# Nanobody variants against a PepSY domain-containing protein

Target, a PepSY domain-containing protein from Alphaproteobacteria: MIRTGFAALALAGLTLPAGAMADTPPPPNAQPLSRIIATVEGSAQNLAYIEDVSWDDDGYWEVEYRTTEGREVEIRVDPVTGQNR

Starting nanobody, numbered sequentially along its chain: AVQLQASGGGFVQPGGSLRLSCAASGFTFSDLDMGWFRQAPGKEREFVSYINSDGIRIYYEDSVKGRFTISRDNSKNTVYLQMNSLRAEDTATYYCAASIFIVTPGHIRRQFYWGQGTQVTVSS

Predicted complex (target, then binder):
């Protein structure tokens, strides 16, 4: 049986279906979610692991991650630019 | 269900070394992200180290960097924590953890599964 890990699925371009929890899908020019996740993992200071990623109907990704010090941090990420808001 | 069996704890003097092991079953091990956490008496469980499923992304809590090394052997379904230069403040019950993402529409959440702890005591 060939399976990618769930974290590897997220890194390999897994795209969450927009709309189950929100009325507004990501725009057509949004980056793939896998690229968004990779950017957060590469740029967030003291990131240990991502705990949660959800699409907000205000038009952004909410990314929650745990720091190496054990704190929970939430950031808002623009789906087109990949920048924190 | 995931089953996690941690071992390798014990008593050691400051400056000593221990190697913890955690054997996992109940999932395809190469799909699991693995981690080590610890809990001292009267404190909350805290992050120690993390290794992703393919072994490329590795993180450490700041106080253990340079002293602890996490690794995995997917052929043995086992994750390891090599603990060197141990200090009294490293005394804790150490827990192995496995995690996967749970995927639903518009949402990805990490789910943890925990093993039994193994005691590490560092005392002179």
């Amino acid at each position: 049986m060939i399976r990618t890990g769930f974290a590897a699925l997220a890194l390999a371009g897994l795209t969450l279906p927009a709309g189950a929890m929100a009325d507004t899908p990501p725009p057509p020019n949004a980056q793939p979610l896998s690229r968004i996740i990779a950017t957060v993992e590469g740029s967030a200071q003291n990131l240990a692991y991502i705990e949660d990623v959800s699409w907000d109907d205000d038009g952004y990704w909410e990314v929650e991650y745990r720091t190496t010090e054990g704190r929970e941090v939430e950031i808002r990420v623009d789906p087109v630019t990949g920048q924190n808001r | 269900a995931v089953q996690l069996q941690a071992s390798g704890g014990g008593f050691v003097q400051p400056g000593g070394s221990l190697r913890l092991s955690c054997a996992a079953s109940g999932f395809t091990f190469s799909d699991l992200d693995m981690g080590w956490f610890r809990q001292a008496p009267g404190k909350e469980r805290e992050f120690v180290s993390y290794i992703n499923s393919d072994g490329i992304r590795i993180y450490y809590e700041d106080s253990v960097k340079g002293r602890f090394t996490i690794s995995r052997d997917n052929s043995k379904n086992t994750v390891y924590l090599q603990m060197n230069s141990l200090r009294a403040e490293d005394t804790a019950t150490y827990y192995c953890a496995a995690s996967i993402f749970i995927v639903t529409p518009g949402h990805i959440r990490r789910q943890f599964y925990w093993g039994q702890g193994t005691q590490v005591t560092v005392s002179s």

All structures and binding outcomes described here were computed, and none was measured.

## 1. R57→E

Changing R57 to glutamate weakened predicted binding. In the parent, this CDR2 arginine lay against target E41, forming a salt bridge with its side chain and a hydrogen bond to its backbone. The mutant could not be placed reliably on the target, but charge reversal is a plausible cause, since it would put one acid beside another. The starting design remained the parent.

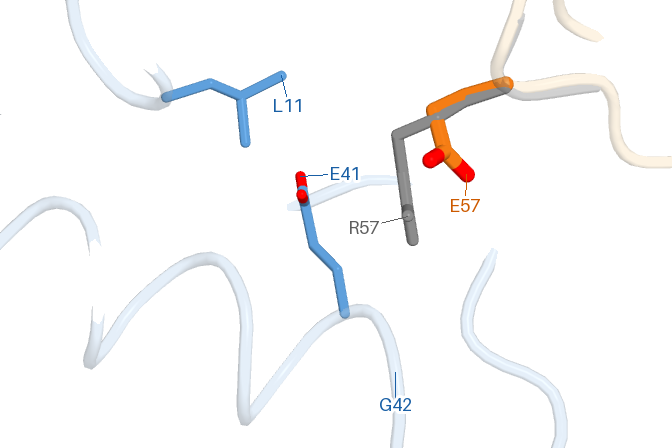
R57→E laid onto the parent's pose, with the old side chain in gray, the new one in orange and target L11, E41 and G42 in blue. Dashes in these pictures mark polar contacts in a single prediction; a bond that most other predictions lack is treated as absent in the text.

## 2. I100→Y + F101→E + G106→V

With these three CDR3 changes, predicted binding was far weaker, and none was kept. Binder I100 had rested against target F6, F101 had grazed target A7 and I50, and G106 had shared a backbone hydrogen bond with target W55.

The mutant's pose was too uncertain to interpret. A new charge near nonpolar residues could be costly, as could exchanging flexible glycine for branched valine, but the effects could not be separated.

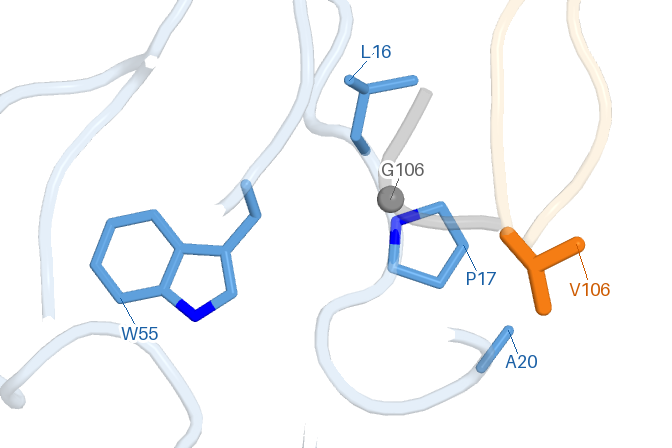
G106→V laid onto the parent's pose, near target L16, P17, A20 and W55.

## 3. D33→F + R57→Y + T104→E

This combination also gave far weaker predicted binding and was dropped. Binder D33, in CDR1, had no consistent target contact, and T104, in CDR3, only brushed target L16. R57 had the clearest role, and tyrosine cannot reproduce its salt bridge with target E41. That loss may have contributed, although three changes and no dependable pose left the cause open.

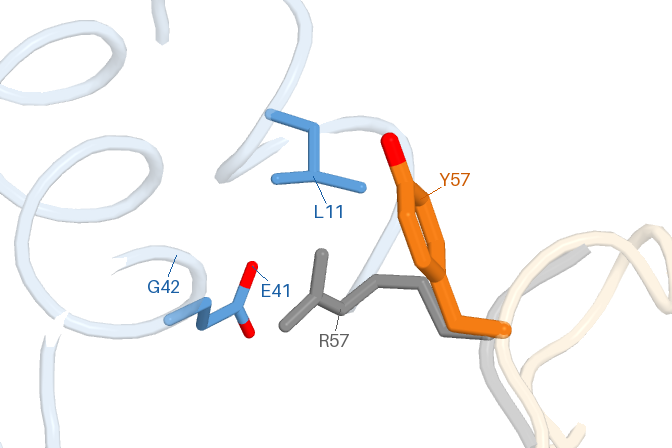
R57→Y laid onto the parent's pose, beside target L11, E41 and G42.

## 4. Y50→F

Predicted binding grew stronger with phenylalanine at CDR2 position 50, and this mutant became the parent. Both the old and new rings lay against target Y49, so that contact did not need the hydroxyl. Removing a polar group can make a ring easier to bury, but the binder also shifted on the target, and the contacts alone did not explain the gain.

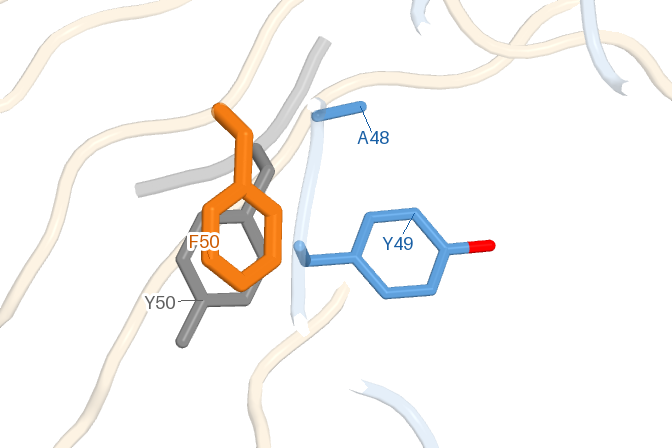
Y50→F beside target A48 and Y49.

## 5. F101→V

Valine at CDR3 position 101 made predicted binding far weaker. In the new parent's pose, F101 nestled against target L11 and I50, whereas V101 made no consistent contact. The binder moved, and its I108 gained a contact with target V53. Valine is hydrophobic too, but it was probably too short to reach the surface the ring had covered. F101 stayed.

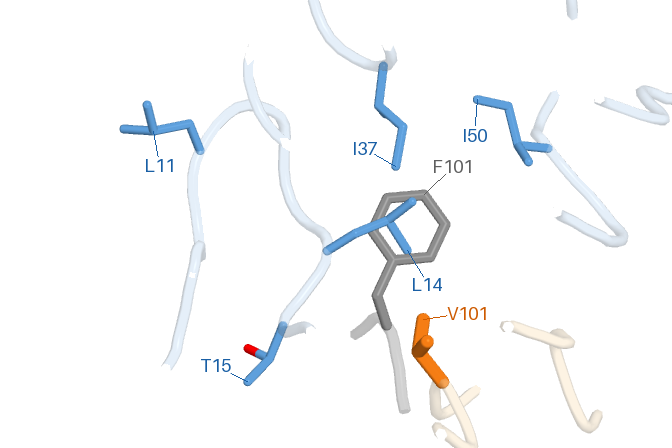
F101→V with target L11, L14, I37 and I50.

## 6. I108→H

The histidine mutant was predicted to bind far more weakly and was set aside. In CDR3, I108 had touched target L14 and L33 with its side chain while its backbone hydrogen-bonded to that of target V53. No trustworthy pose emerged for the mutant, but a polar ring would seem poorly suited to a site lined with leucines.

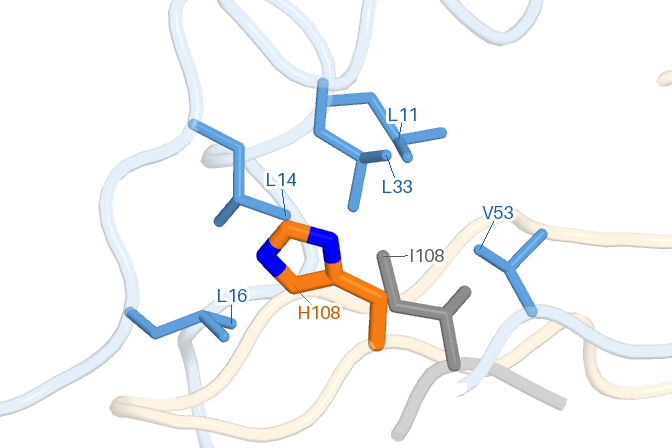
I108→H laid onto the parent's pose, among target L14, L33 and V53.

## 7. I108→V

Valine at the same position strengthened predicted binding and was carried forward. V108 kept the backbone hydrogen bond with target V53 but lost the steady side-chain contacts with target L14 and L33, so the contacts gave no obvious reason for the gain. Valine is nonpolar and favors an extended backbone, as isoleucine does, and its smaller size may have been easier to accommodate.

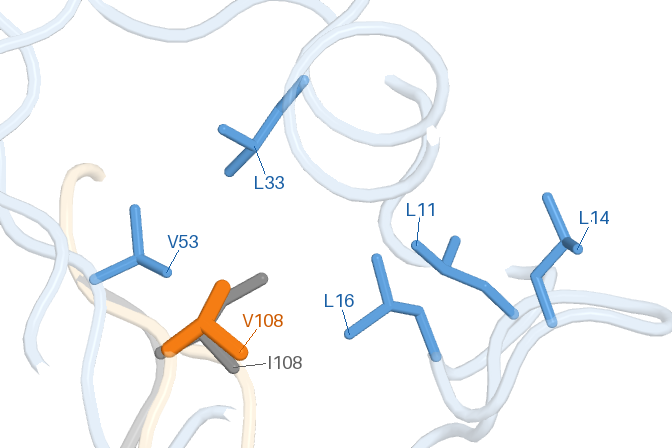
I108→V among target L14, L33 and V53.

## 8. F50→R + P105→Y + G106→N

Together, these changes produced stronger predicted binding, and all three entered the parent. Binder R50 still lay against target Y49, and it added a salt bridge with target E41 and a hydrogen bond to the backbone of target A48. Arginine can do all this because its long side chain ends in a flat, charged group that donates hydrogen bonds. Nearby, binder Y59 gave up its contact with target A48 and gained a hydrogen bond to E41.

In CDR3, Y105 only skimmed target A20, and N106 skimmed target A20 and S54 while losing glycine's backbone bond to target W55. Binder F101 picked up target L14. The contacts made R50 an attractive explanation, but it was not tested alone.

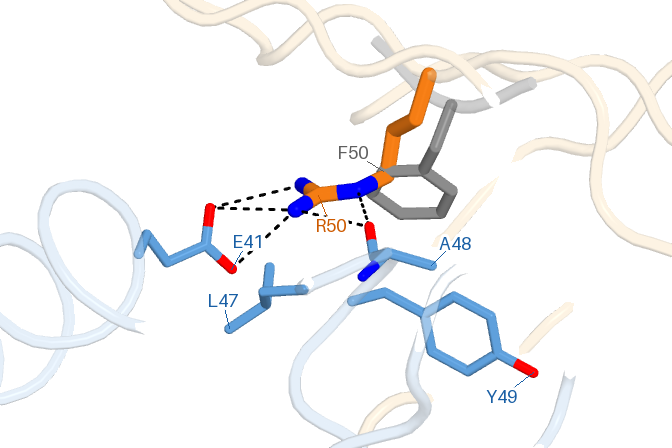
F50→R with target E41, L47, A48 and Y49.

## 9. N106→L

Predicted binding became stronger again with leucine at 106, making this mutant the parent. Where asparagine had made only glancing contacts, L106 settled against target P26 and W55 and restored the backbone hydrogen bond with W55. The pose shifted, and other CDR3 residues lost contact with target L14. Leucine probably suited the nonpolar faces of the proline and tryptophan rings while letting the backbone pair with the target's strand.

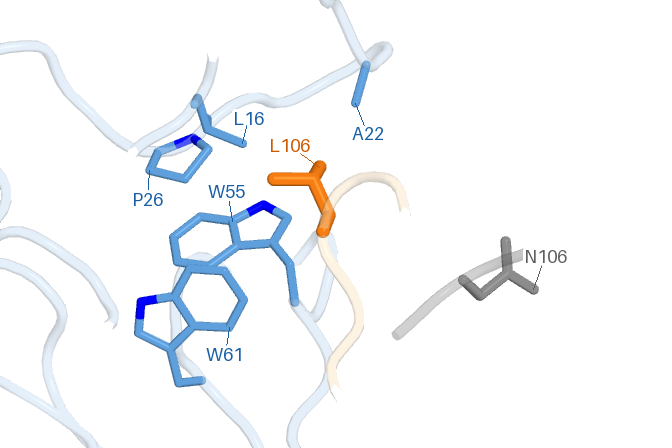
N106→L, with the old binder laid onto the new pose, near target P26, W55 and W61.

## 10. Q111→K

Lysine at CDR3 position 111 left predicted binding about the same. Although the pose shifted, neither residue made a lasting contact with the target, so the added charge apparently found no partner. The parent kept Q111.

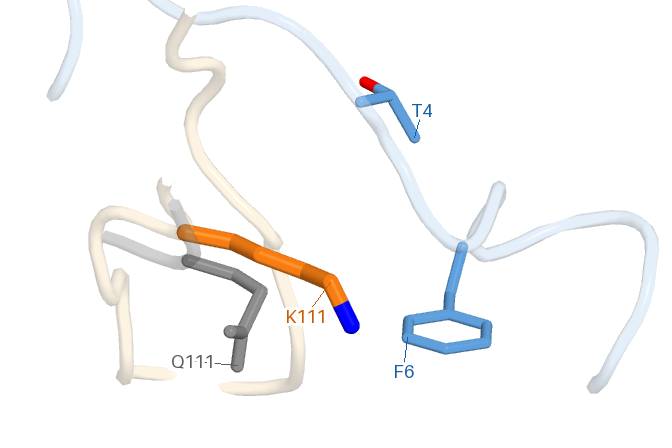
Q111→K with target T4 and F6.

## 11. N52→Y

Replacing N52 in CDR2 with tyrosine led to weaker predicted binding. Asparagine had scarcely reached target E41, whereas tyrosine pressed against it and formed a hydrogen bond. Binder R57 also gained a salt bridge with E41, but R50 lost its own, and Y59 lost its hydrogen bonds to that glutamate's side chain and backbone.

The tyrosine seems to have disrupted a better arrangement, which shows why a new contact must be weighed against what its neighbors lose. N52 was retained.

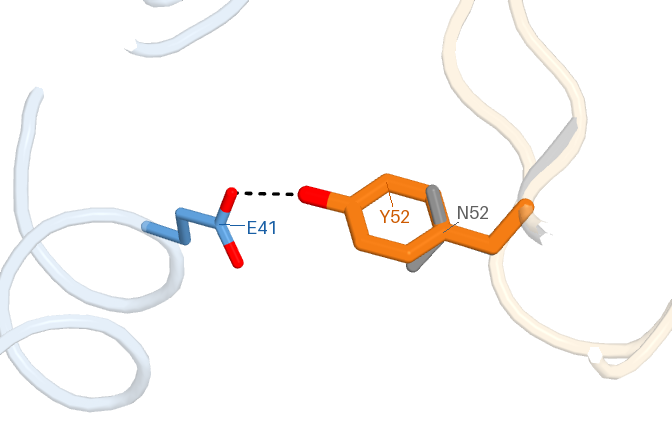
N52→Y beside target E41, with the old binder laid onto the new pose.

## 12. R50→Y + Y105→P + L106→F

Predicted binding was far weaker for this mutant, and the parent stood. Binder Y50 kept the contact with target Y49 but lost arginine's bonds to target E41 and A48. Binder Y59 and R110 lost their polar links to E41 as well.

In CDR3, P105 brushed target L16, while F106 preserved leucine's contacts and added target M21. The losses around E41 were therefore the likeliest cause, though the CDR3 changes could not be cleared.

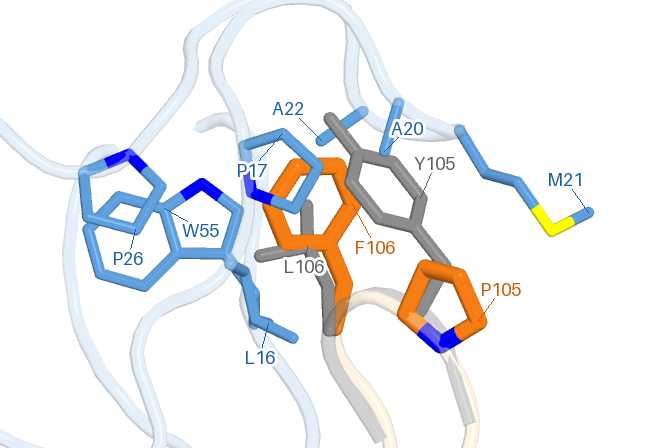
L106→F + Y105→P with target L16, M21, P26 and W55.

## 13. Q111→Y

Tyrosine at 111 made predicted binding far weaker and was not kept. Q111 had no regular partner on the target, and the mutant could not be placed with confidence, so the contacts did not explain the result. Since lysine was tolerated here, the bulky ring may have disturbed the shape of CDR3.

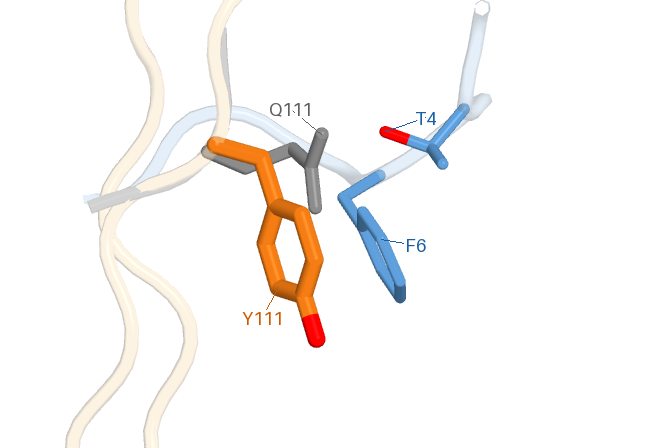
Q111→Y laid onto the parent's pose, with target T4 and F6.

## 14. V103→Y

Predicted binding was essentially unchanged by tyrosine at CDR3 position 103. The parent's valine had no persistent contact, and the larger ring only grazed target I37, while binder V108 gained a contact with target L33. There appeared to be room here but little to gain by filling it, and V103 remained.

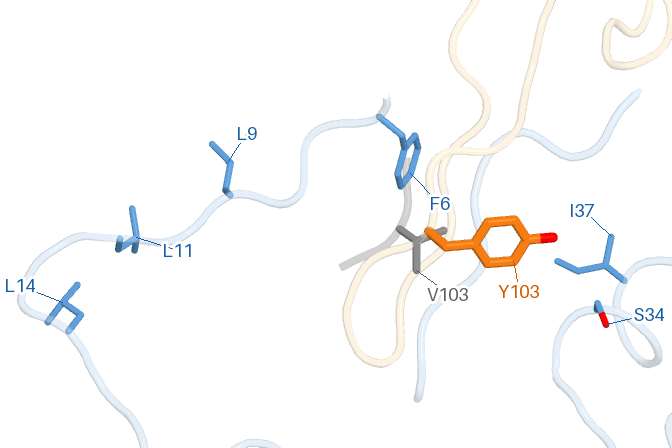
V103→Y with target F6, L11, L14 and I37.

## 15. H107→R

Arginine at CDR3 position 107 made little difference to predicted binding. H107 had hydrogen-bonded to target D52 and rested against D52 and S54. R107 formed a salt bridge with D52 and still touched S54. One polar interaction probably replaced another of similar value, as charged groups pay a price for shedding water. The parent retained H107.

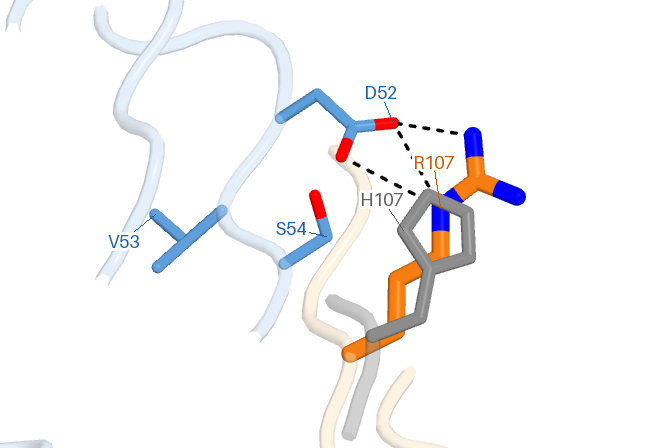
H107→R beside target D52, V53 and S54.

## 16. I102→V + L106→G + H107→R

These three changes weakened predicted binding and were discarded. Binder V102 kept isoleucine's contact with target F6 and added A8, and R107 again paired with target D52. G106 made only faint contacts, losing leucine's fit against target P26 and W55 along with the backbone bond to W55.

H107→R had been neutral alone, so suspicion fell mainly on the missing leucine, although an effect of V102 was not excluded.

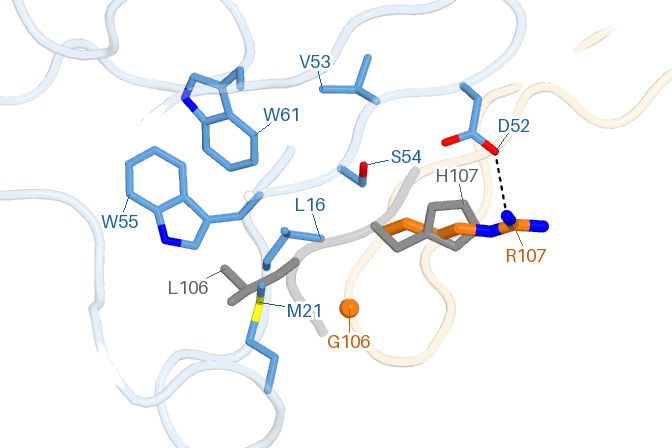
L106→G + H107→R with target D52, S54, W55 and W61.

## 17. R50→Y + H107→R + Q111→K

Far weaker predicted binding followed from this combination, which left the parent in place. The mutant had no reliable pose, but tyrosine could not have maintained the salt bridge from binder R50 to target E41. The other two changes had each been neutral in the same parent, which pointed to R50→Y as the main cause unless they behaved differently in combination.

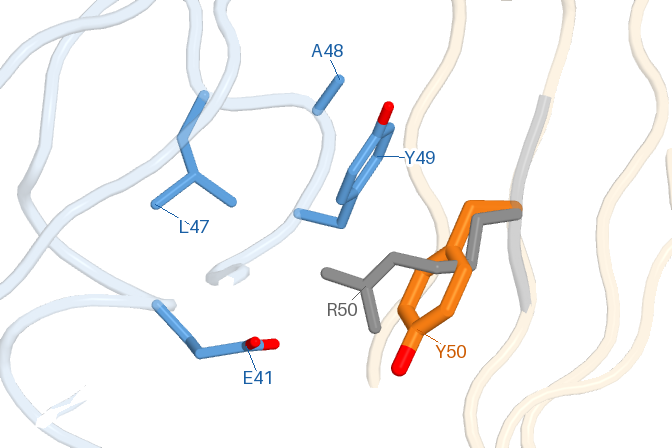
R50→Y laid onto the parent's pose, with target E41, L47, A48 and Y49.

## The final design

Mutant 9 was the best design overall: AVQLQASGGGFVQPGGSLRLSCAASGFTFSDLDMGWFRQAPGKEREFVSRINSDGIRIYYEDSVKGRFTISRDNSKNTVYLQMNSLRAEDTATYYCAASIFIVTYLHVRRQFYWGQGTQVTVSS

It differed from the start by Y50→R + P105→Y + G106→L + I108→V. Its predicted binding was far stronger than that of the starting nanobody, and its interface was modelled with confidence.

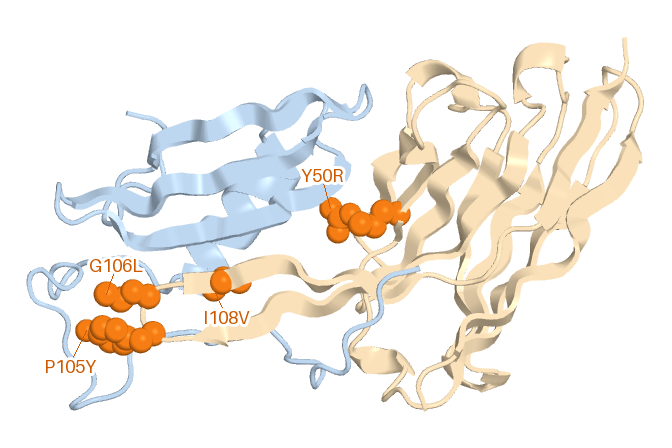
The final complex, with the target in pale blue, the binder in pale orange and the side chains that differ from the start as orange spheres.

## What this target wants from a binder

The predictions favor a CDR3 that pairs with the target's strand, with backbone hydrogen bonds from binder positions 106, 108 and 110 to target W55, V53 and E51, respectively. Along this stretch they favor leucine at 106 against target P26 and W55, histidine or arginine at 107 facing target D52, and a small nonpolar valine at 108. Binder position 101 appears to need a large hydrophobic side chain such as phenylalanine to reach target I37 and I50.

They also favor a polar network around target E41, supplied by binder R50, Y59 and R110. Next to it, binder F37, F47 and F112 join those two arginines in surrounding target Y49. Arginine at 50 serves both patches, although the evidence for it comes from combined changes.

The changes to avoid, by prediction, are an acid at binder position 57, a shortened side chain at 101, histidine at 108, and tyrosine at 52 or 111. Combinations that removed R50 or L106 from the best design also fared worse. Extra bulk at 103 and a positive charge at 111 were tolerated but brought no predicted gain.